The surface covered by this nanobody was a mostly helical face of a gene transfer agent family protein from Asticcacaulis. It offered small alanines, larger aliphatic and aromatic side chains, and a scattering of charged groups, with short loop segments completing the site.

The target sequence was: MSASDTPLINKARGEVVACIGGKDLRLCVTLKALAELETHFDVTGFEALAAKLATMGAKDVWAVLKALVLDEIELPVLHISLAEAIEAIVAAFRAMNDD

The starting nanobody was: QVQLQESGGGLVQAGGSLRLSCAASGRTLFILATGWYRQAPGKEREFVATILIGGGTEYADSVKGRFTISRDNAKNTVYLQMNSLKPEDTAVYYCAAAIIFYIGRPVTDAGEYDYWGQGTQVTVSS

Predicted complex (target, then binder):
Amino acid sequence: MSASDTPLINKARGEVVACIGGKDLRLCVTLKALAELETHFDVTGFEALAAKLATMGAKDVWAVLKALVLDEIELPVLHISLAEAIEAIVAAFRAMNDD
Amino acid sequence: QVQLQESGGGLVQAGGSLRLSCAASGRTLFILATGWYRQAPGKEREFVATILIGGGTEYADSVKGRFTISRDNAKNTVYLQMNSLKPEDTAVYYCAAAIIFYIGRPVTDAGEYDYWGQGTQVTVSS
């Protein structure tokens, strides 16, 4: 994957590109994503959400990934490895914490 | 970026105590775990203890009952209280922080930690 094929992203907002299921998708930990995750895990606030993320199971990975993807795209479960999903999620949260 | 600064190392007699501190600064949102590793001369880096954001702790068998890890969220600081020190505890102690864990991997795996401090020397004399 060359840099010329990479979608345009706003790195200052914490956007990243991840290759998921053979597609380059934009991900970001937005306020909307955080609210969706709070709902999914039935918690409120950053600390409670972070605790759930630290102990989340495989069934939660898809909900987290879906919340982080900015592009309007159907994520085919059968074509996305758990490793791809985890790497993409990690990249998005690291970008949120980086300057 | 997260910066980690260790302090509290030094020279102590066997049976003594030290408290190490790890102060985190920078963008510290979603630090899910903070832990300690140590490396003695000629040996591989080994896990010592970790504390999760929810309060859960894990310890290496070699330090259980002697070391206690704790966290002060107001100061963004994690402490390692080391009691009943032995010469075998002599090492450089490194603080490490994780943003997120890979599912199905142990929290004790050094590869799960994204940020590392520079280390502080602990020397236990017999």
């Amino acid at each position: 994957m060359s840099a010329s094929d990479t979608p345009l992203i706003n790195k200052a907002r914490g956007e990243v590109v991840a290759c998921i299921g053979g597609k380059d998708l934009r991900l970001c930990v937005t306020l909307k994503a955080l609210a969706e995750l709070e709902t999914h895990f039935d918690v409120t606030g950053f600390e409670a959400l972070a605790a759930k993320l630290a102990t989340m199971g495989a069934k939660d990975v898809w909900a987290v990934l879906k919340a982080l993807v900015l592009d309007e795209i159907e994520l085919p479960v059968l074509h996305i490895s758990l490793a791809e999903a985890i790497e993409a999620i990690v990249a998005a949260f690291r970008a949120m914490n980086d300057d | 970026q997260v910066q980690l600064q260790e302090s509290g190392g030094g020279l102590v007699q066997a049976g003594g105590s030290l408290r190490l501190s790890c102060a985190a600064s920078g963008r510290t949102l979603f630090i899910l775990a903070t832990g300690w590793y140590r490396q003695a001369p000629g040996k591989e880096r080994e896990f010592v203890a970790t504390i999760l954001i929810g309060g859960g702790t894990e310890y290496a068998d070699s330090v259980k009952g002697r070391f206690t890890i704790s966290r002060d969220n107001a100061k963004n600081t994690v402490y390692l209280q080391m009691n009943s020190l032995k010469p075998e505890d002599t090492a450089v102690y490194y603080c490490a922080a994780a943003i997120i864990f890979y599912i199905g991997r142990p929290v004790t795996d050094a590869g799960e930690y994204d940020y590392w401090g520079q280390g502080t020397q602990v020397t236990v004399s017999s």

Residues are numbered sequentially along each chain, not by an antibody convention. The effect of each substitution was inferred from a predicted interface, so structures and outcomes alike were computed, not measured. Each candidate was made from, and compared with, the best design up to that point, called the parent sequence. The starting nanobody had no reliably modelled position on the target, so no contacts could be assigned to its three binding loops, CDR1, CDR2 and CDR3.

The first candidate, L29V+Y102H+Y115F, appeared to impair predicted binding. It shortened an aliphatic side chain in CDR1, exchanged one CDR3 tyrosine for a smaller imidazole ring, and removed the hydroxyl from another. Neither this candidate nor the parent sequence could be placed with confidence, so the loss could not be traced to a contact or to any one substitution.

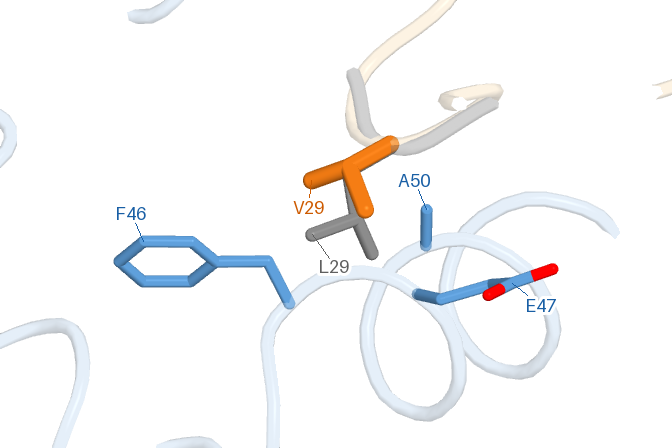
L29V is shown near target F46, E47 and A50, with the old binder laid onto the new pose, the old side chain gray, the new one orange and target residues blue. These views use one predicted model apiece and draw its polar contacts as dashes; the description keeps to bonds found in a majority of the models.

For the I53M variant, the modelled interface bound about as well as before. This CDR2 substitution replaced a branched side chain with a longer, more flexible one that was still nonpolar. The binder's position remained unsettled, and the isoleucine was kept.

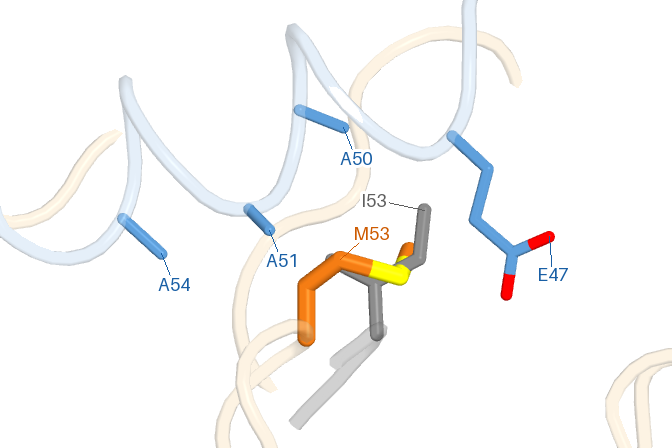
I53M is shown with target E47, A50, A51 and A54.

The D114E variant's computed affinity was lower than that of the parent sequence. Glutamate preserved the negative charge in CDR3 but held it one methylene farther from the backbone. Reach or local loop geometry may therefore have mattered, although neither sequence gave a dependable structure in which to check this.

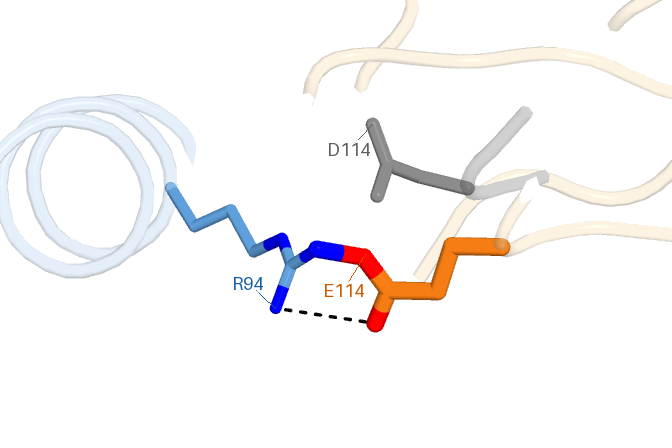
D114E is shown with target R94.

Carrying R27G+F30D+G54A, the binder was expected to attach less firmly. CDR1 lost a positive charge and an aromatic ring while gaining a carboxylate, and a CDR2 glycine acquired a methyl group. Any of these could have altered a loop's shape or chemistry, but there were no reliable contacts to tell them apart. The starting design remained the parent sequence.

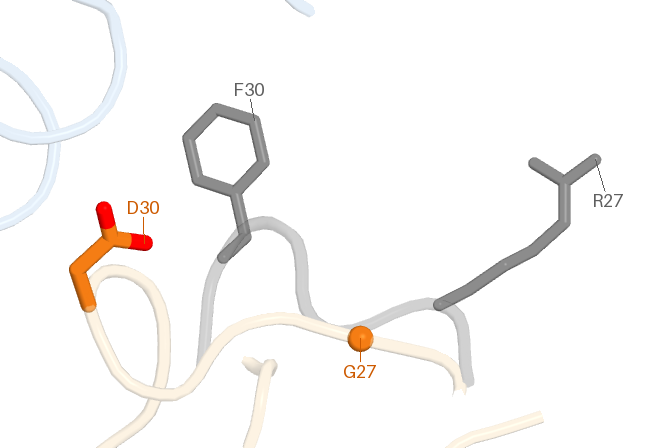
F30D and R27G are shown with the old binder laid onto the new pose and no target residue near enough to draw.

With Y102R, the binder was predicted to bind more tightly. It now took up a well-defined position, in which R102 of CDR3 lay against target I86 and formed a salt bridge with target E87. Arginine has a hydrocarbon stem and a positively charged tip, which plausibly suited this adjacent pair of nonpolar and acidic residues better than a neutral tyrosine did. Y102R was carried forward into the parent sequence.

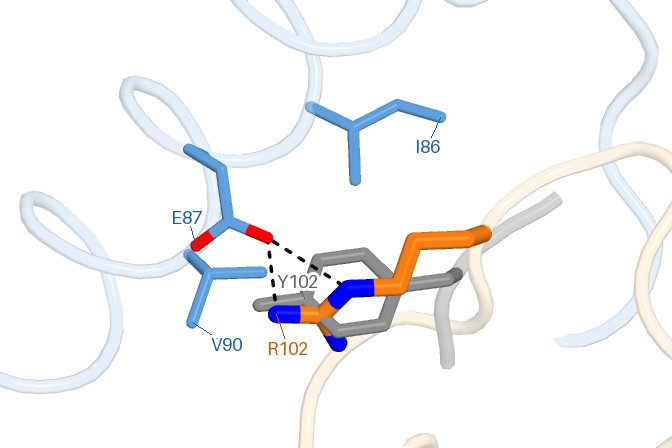
Y102R is shown with target I86, E87 and V90.

L32V+I100A+Y115R appeared to impair modelled binding severely. In the parent sequence, L32 of CDR1 rested on target A50, L53 and A54, while I100 of CDR3 met target M56, I89 and V90. Binder Y115 only grazed target R94 and N97. The candidate could no longer be placed reliably. It shrank two hydrophobic side chains and introduced a positive charge near a target arginine, all plausible liabilities, but their shares could not be separated.

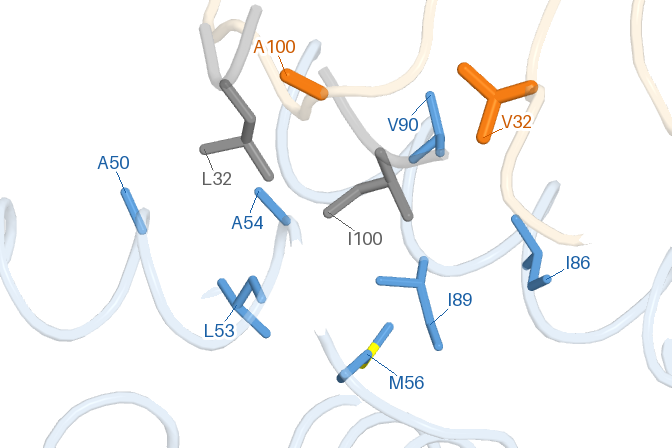
I100A and L32V are shown with target residues including A50, L53, A54, M56, I89 and V90.

For the R27M variant, the interface was computed to bind far worse. R27 of CDR1 had made a salt bridge with target D99, hydrogen-bonded to the backbone of target M96 and leaned on target N97. Methionine retained much of the length but neither the charge nor the side-chain hydrogen-bond donors. The defined binding position disappeared, suggesting that these polar links helped to anchor CDR1.

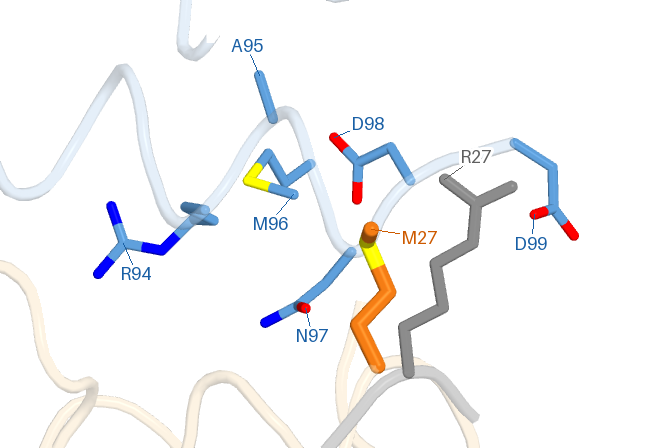
R27M is shown laid onto the earlier design's pose, beside target residues R94 through D99.

The predicted affinity of the I100V variant was lower than that of the parent sequence. Valine is one carbon smaller than isoleucine, yet the contacts with target M56, I89 and V90 gave way to an uncertain placement. This hydrophobic patch probably needed the fuller side chain, a reading consistent with the earlier candidate that included I100A.

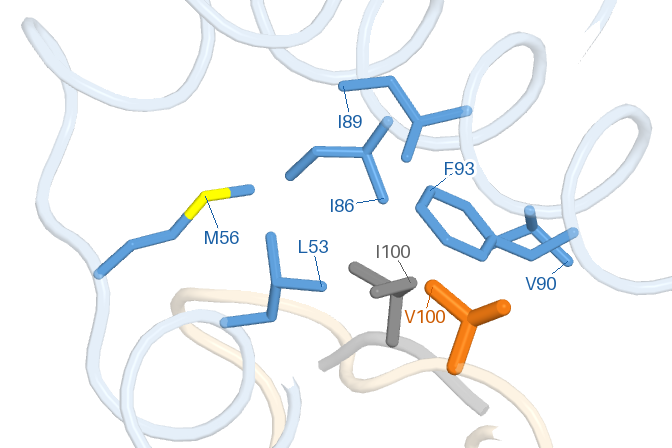
I100V is shown with target L53, M56, I86, I89, V90 and F93.

Carrying I53V, the binder was expected to attach with about equal firmness. The valine in CDR2 covered target A50 and A51, as the isoleucine had, so the extra carbon seemed dispensable in this setting. Elsewhere, binder Y115 gained a hydrogen bond to target D98, with no clear net benefit. The parent sequence was unchanged.

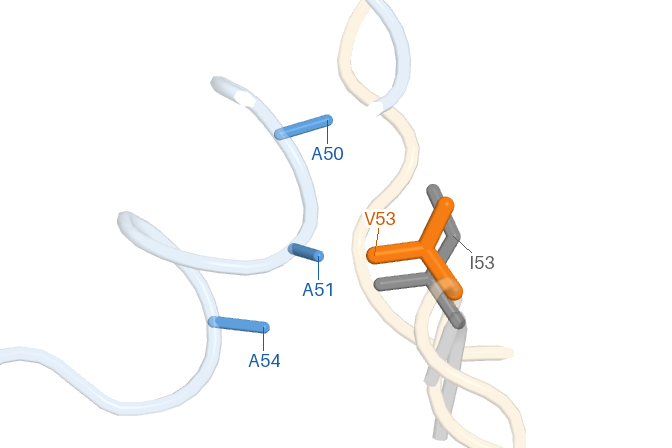
I53V is shown with target A50, A51 and A54.

With Y115F, the modelled binder appeared to bind much less tightly. The CDR3 tyrosine had made only glancing contact with target R94 and N97, yet removing its hydroxyl left the complex poorly defined. Those contacts did not explain so large an effect. The hydrogen bond to target D98 in the preceding candidate hinted at a polar role for the hydroxyl, but that bond was not established in the parent sequence.

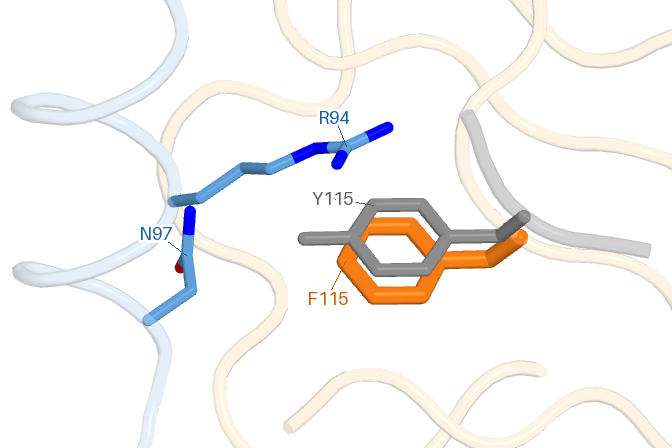
Y115F is shown with target R94 and N97.

L32F+F101M+Y115P appeared to weaken predicted binding greatly. It put a bulky ring where binder L32 had fitted against target A50, L53 and A54, and removed the ring of binder F101, which had brushed target A54 and I86. Proline at binder position 115 both eliminated the tyrosine side chain and constrained the backbone. Crowding or a distorted CDR3 might have been responsible, but no dependable placement survived to show which.

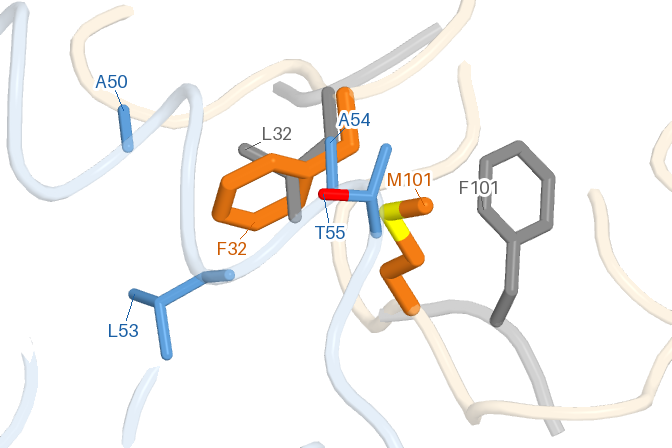
L32F and F101M are shown laid onto the earlier design's pose, with target A50, L53, A54 and T55.

For the L29D variant, the computed interface bound far worse. L29 of CDR1 had lain against the ring of target F46, and with aspartate there the binder had no settled position. A carboxylate is costly to withdraw from water and gains little from a nonpolar neighbour, which offered a likely reason for the loss.

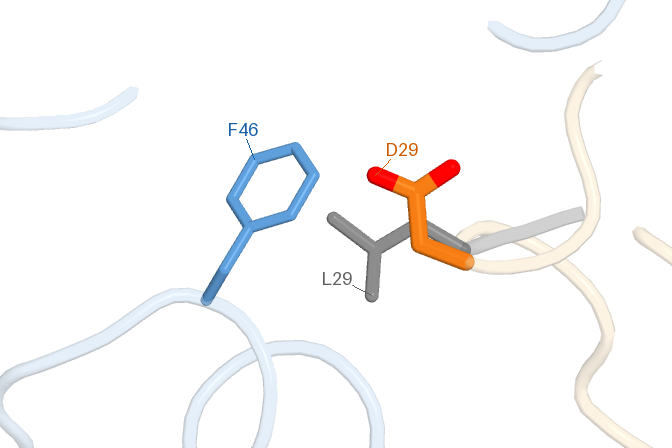
L29D is shown laid onto the earlier design's pose, beside target F46.

The I99V variant's predicted affinity was far higher than that of the parent sequence. In CDR3, I99 had contacted target R94, whereas V99 contacted both F93 and R94. The backbone of binder F30 also gained a hydrogen bond to target N97, and binder R102 added packing against target E87, although binder L29 lost its contact with target F46. The smaller side chain may have let the loops settle closer to the helix. I99V joined Y102R in the parent sequence.

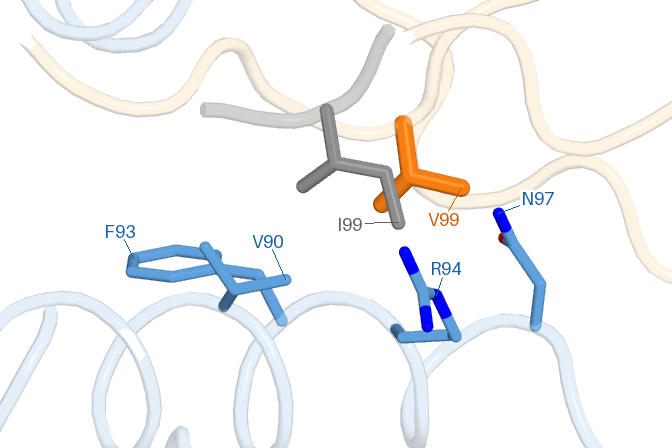
I99V is shown with target V90, F93, R94 and N97.

Carrying I53V on this new background, the binder was expected to attach much less firmly. Valine again touched target A50 and A51 just as isoleucine did, so the contacts gave no explanation. The same substitution had been roughly neutral before I99V, a reminder that a result from one parent sequence need not transfer to another.

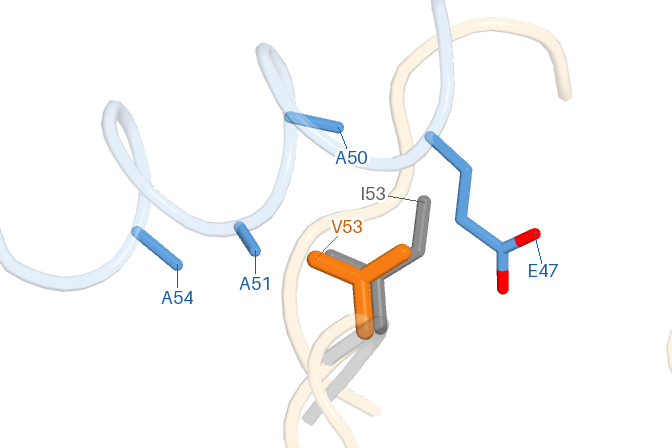
I53V is shown with target E47, A50, A51 and A54.

With R102K, the binder was predicted to bind far less tightly. Binder R102 had spread across target I86, E87 and V90 and formed a salt bridge with E87, despite lying near the like charge of target R94. Lysine kept the positive charge, but the binder lost its defined position. Charge alone thus seemed insufficient, and the broad, flat guanidinium group probably supplied packing and hydrogen-bond geometry that lysine could not.

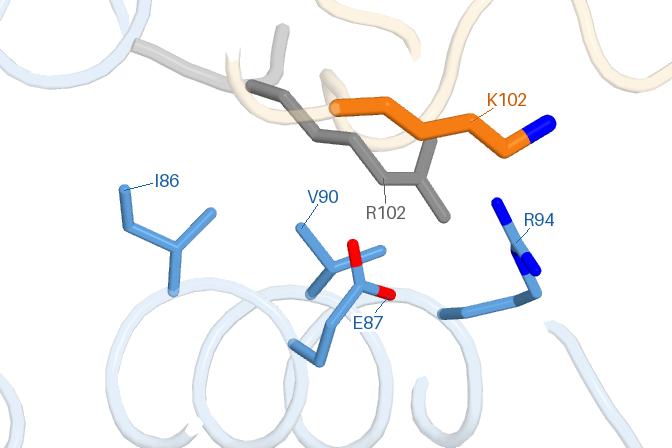
R102K is shown laid onto the earlier design's pose, with target I86, E87, V90 and R94.

I53V+A98G+E112Q appeared to improve computed binding. Binder V53 retained the contacts with target A50 and A51. In CDR3, position 98 had no consistent target contact as either alanine or glycine, while Q112 lightly touched target R94 where E112 had made no steady contact.

Other differences arose away from the substituted residues. Binder V99 gained packing against target V90, and binder F101 against target L53 and M56. In exchange, binder V2 lost its contact with target N97, binder L29 lost a backbone hydrogen bond to that residue, and binder R27 lost its packing against target D99. Glycine's flexibility or the removal of a charge may have allowed CDR3 to resettle. Neither was tested alone, however, and I53V by itself had been strongly unfavorable in this parent sequence, so the gain belonged to the combination. All three substitutions were kept.

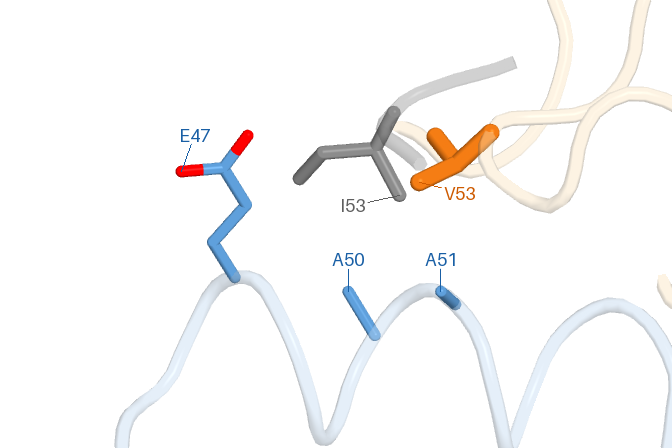
I53V is shown beside target E47, A50 and A51.

This candidate was the best overall. It differed from the start by I53V+A98G+I99V+Y102R+E112Q, had a confidently modelled interface, and was predicted to bind far better.

Its sequence was: QVQLQESGGGLVQAGGSLRLSCAASGRTLFILATGWYRQAPGKEREFVATILVGGGTEYADSVKGRFTISRDNAKNTVYLQMNSLKPEDTAVYYCAAGVIFRIGRPVTDAGQYDYWGQGTQVTVSS

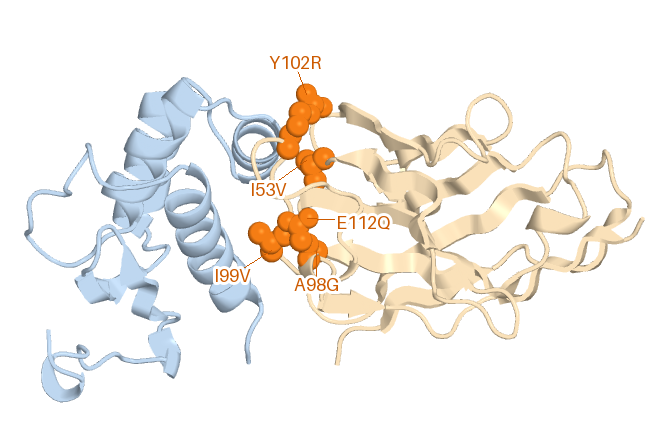
The whole final complex is shown with the target pale blue, the binder pale orange and the side chains that differ from the start as orange spheres.

In the final model, CDR3 covered much of the nonpolar surface. Binder V99 met target V90, F93 and R94, binder F101 met target L53, M56, I89 and V90, and binder I103 met target G57, A58, V61, L82 and I86. Some roles differed from those in earlier models. F101 occupied the patch previously contacted by binder I100, and binder R105 made the salt bridge with target E87, while binder R102 formed a hydrogen bond from its backbone to that of target A54. The preferences found at binder positions 100 and 102 were therefore established in a somewhat different loop arrangement.

Taken together, the predictions favored a binder with hydrophobic side chains over the helices and complementary charges beside them. In CDR3, that meant valine rather than isoleucine at 99, isoleucine rather than a smaller residue at 100, and arginine rather than tyrosine or lysine at 102. Large nonpolar residues at 101 and 103 were supported by their contacts, though not tested individually. In the other loops, binder F30 supplied a ring against target F46 and F93, and aliphatic residues at binder positions 32 and 53 covered target A50, A51 and A54, with the choice at 53 depending on the rest of the sequence. The favored charge pairs joined binder R27 to target D99, binder R105 to target E87, and binder D114 to target R94. The predictions argued against removing the binder's arginine at 27, placing an acid at 29, lengthening the aspartate at 114 or dropping the hydroxyl at 115, and against assuming that a conservative substitution would be harmless.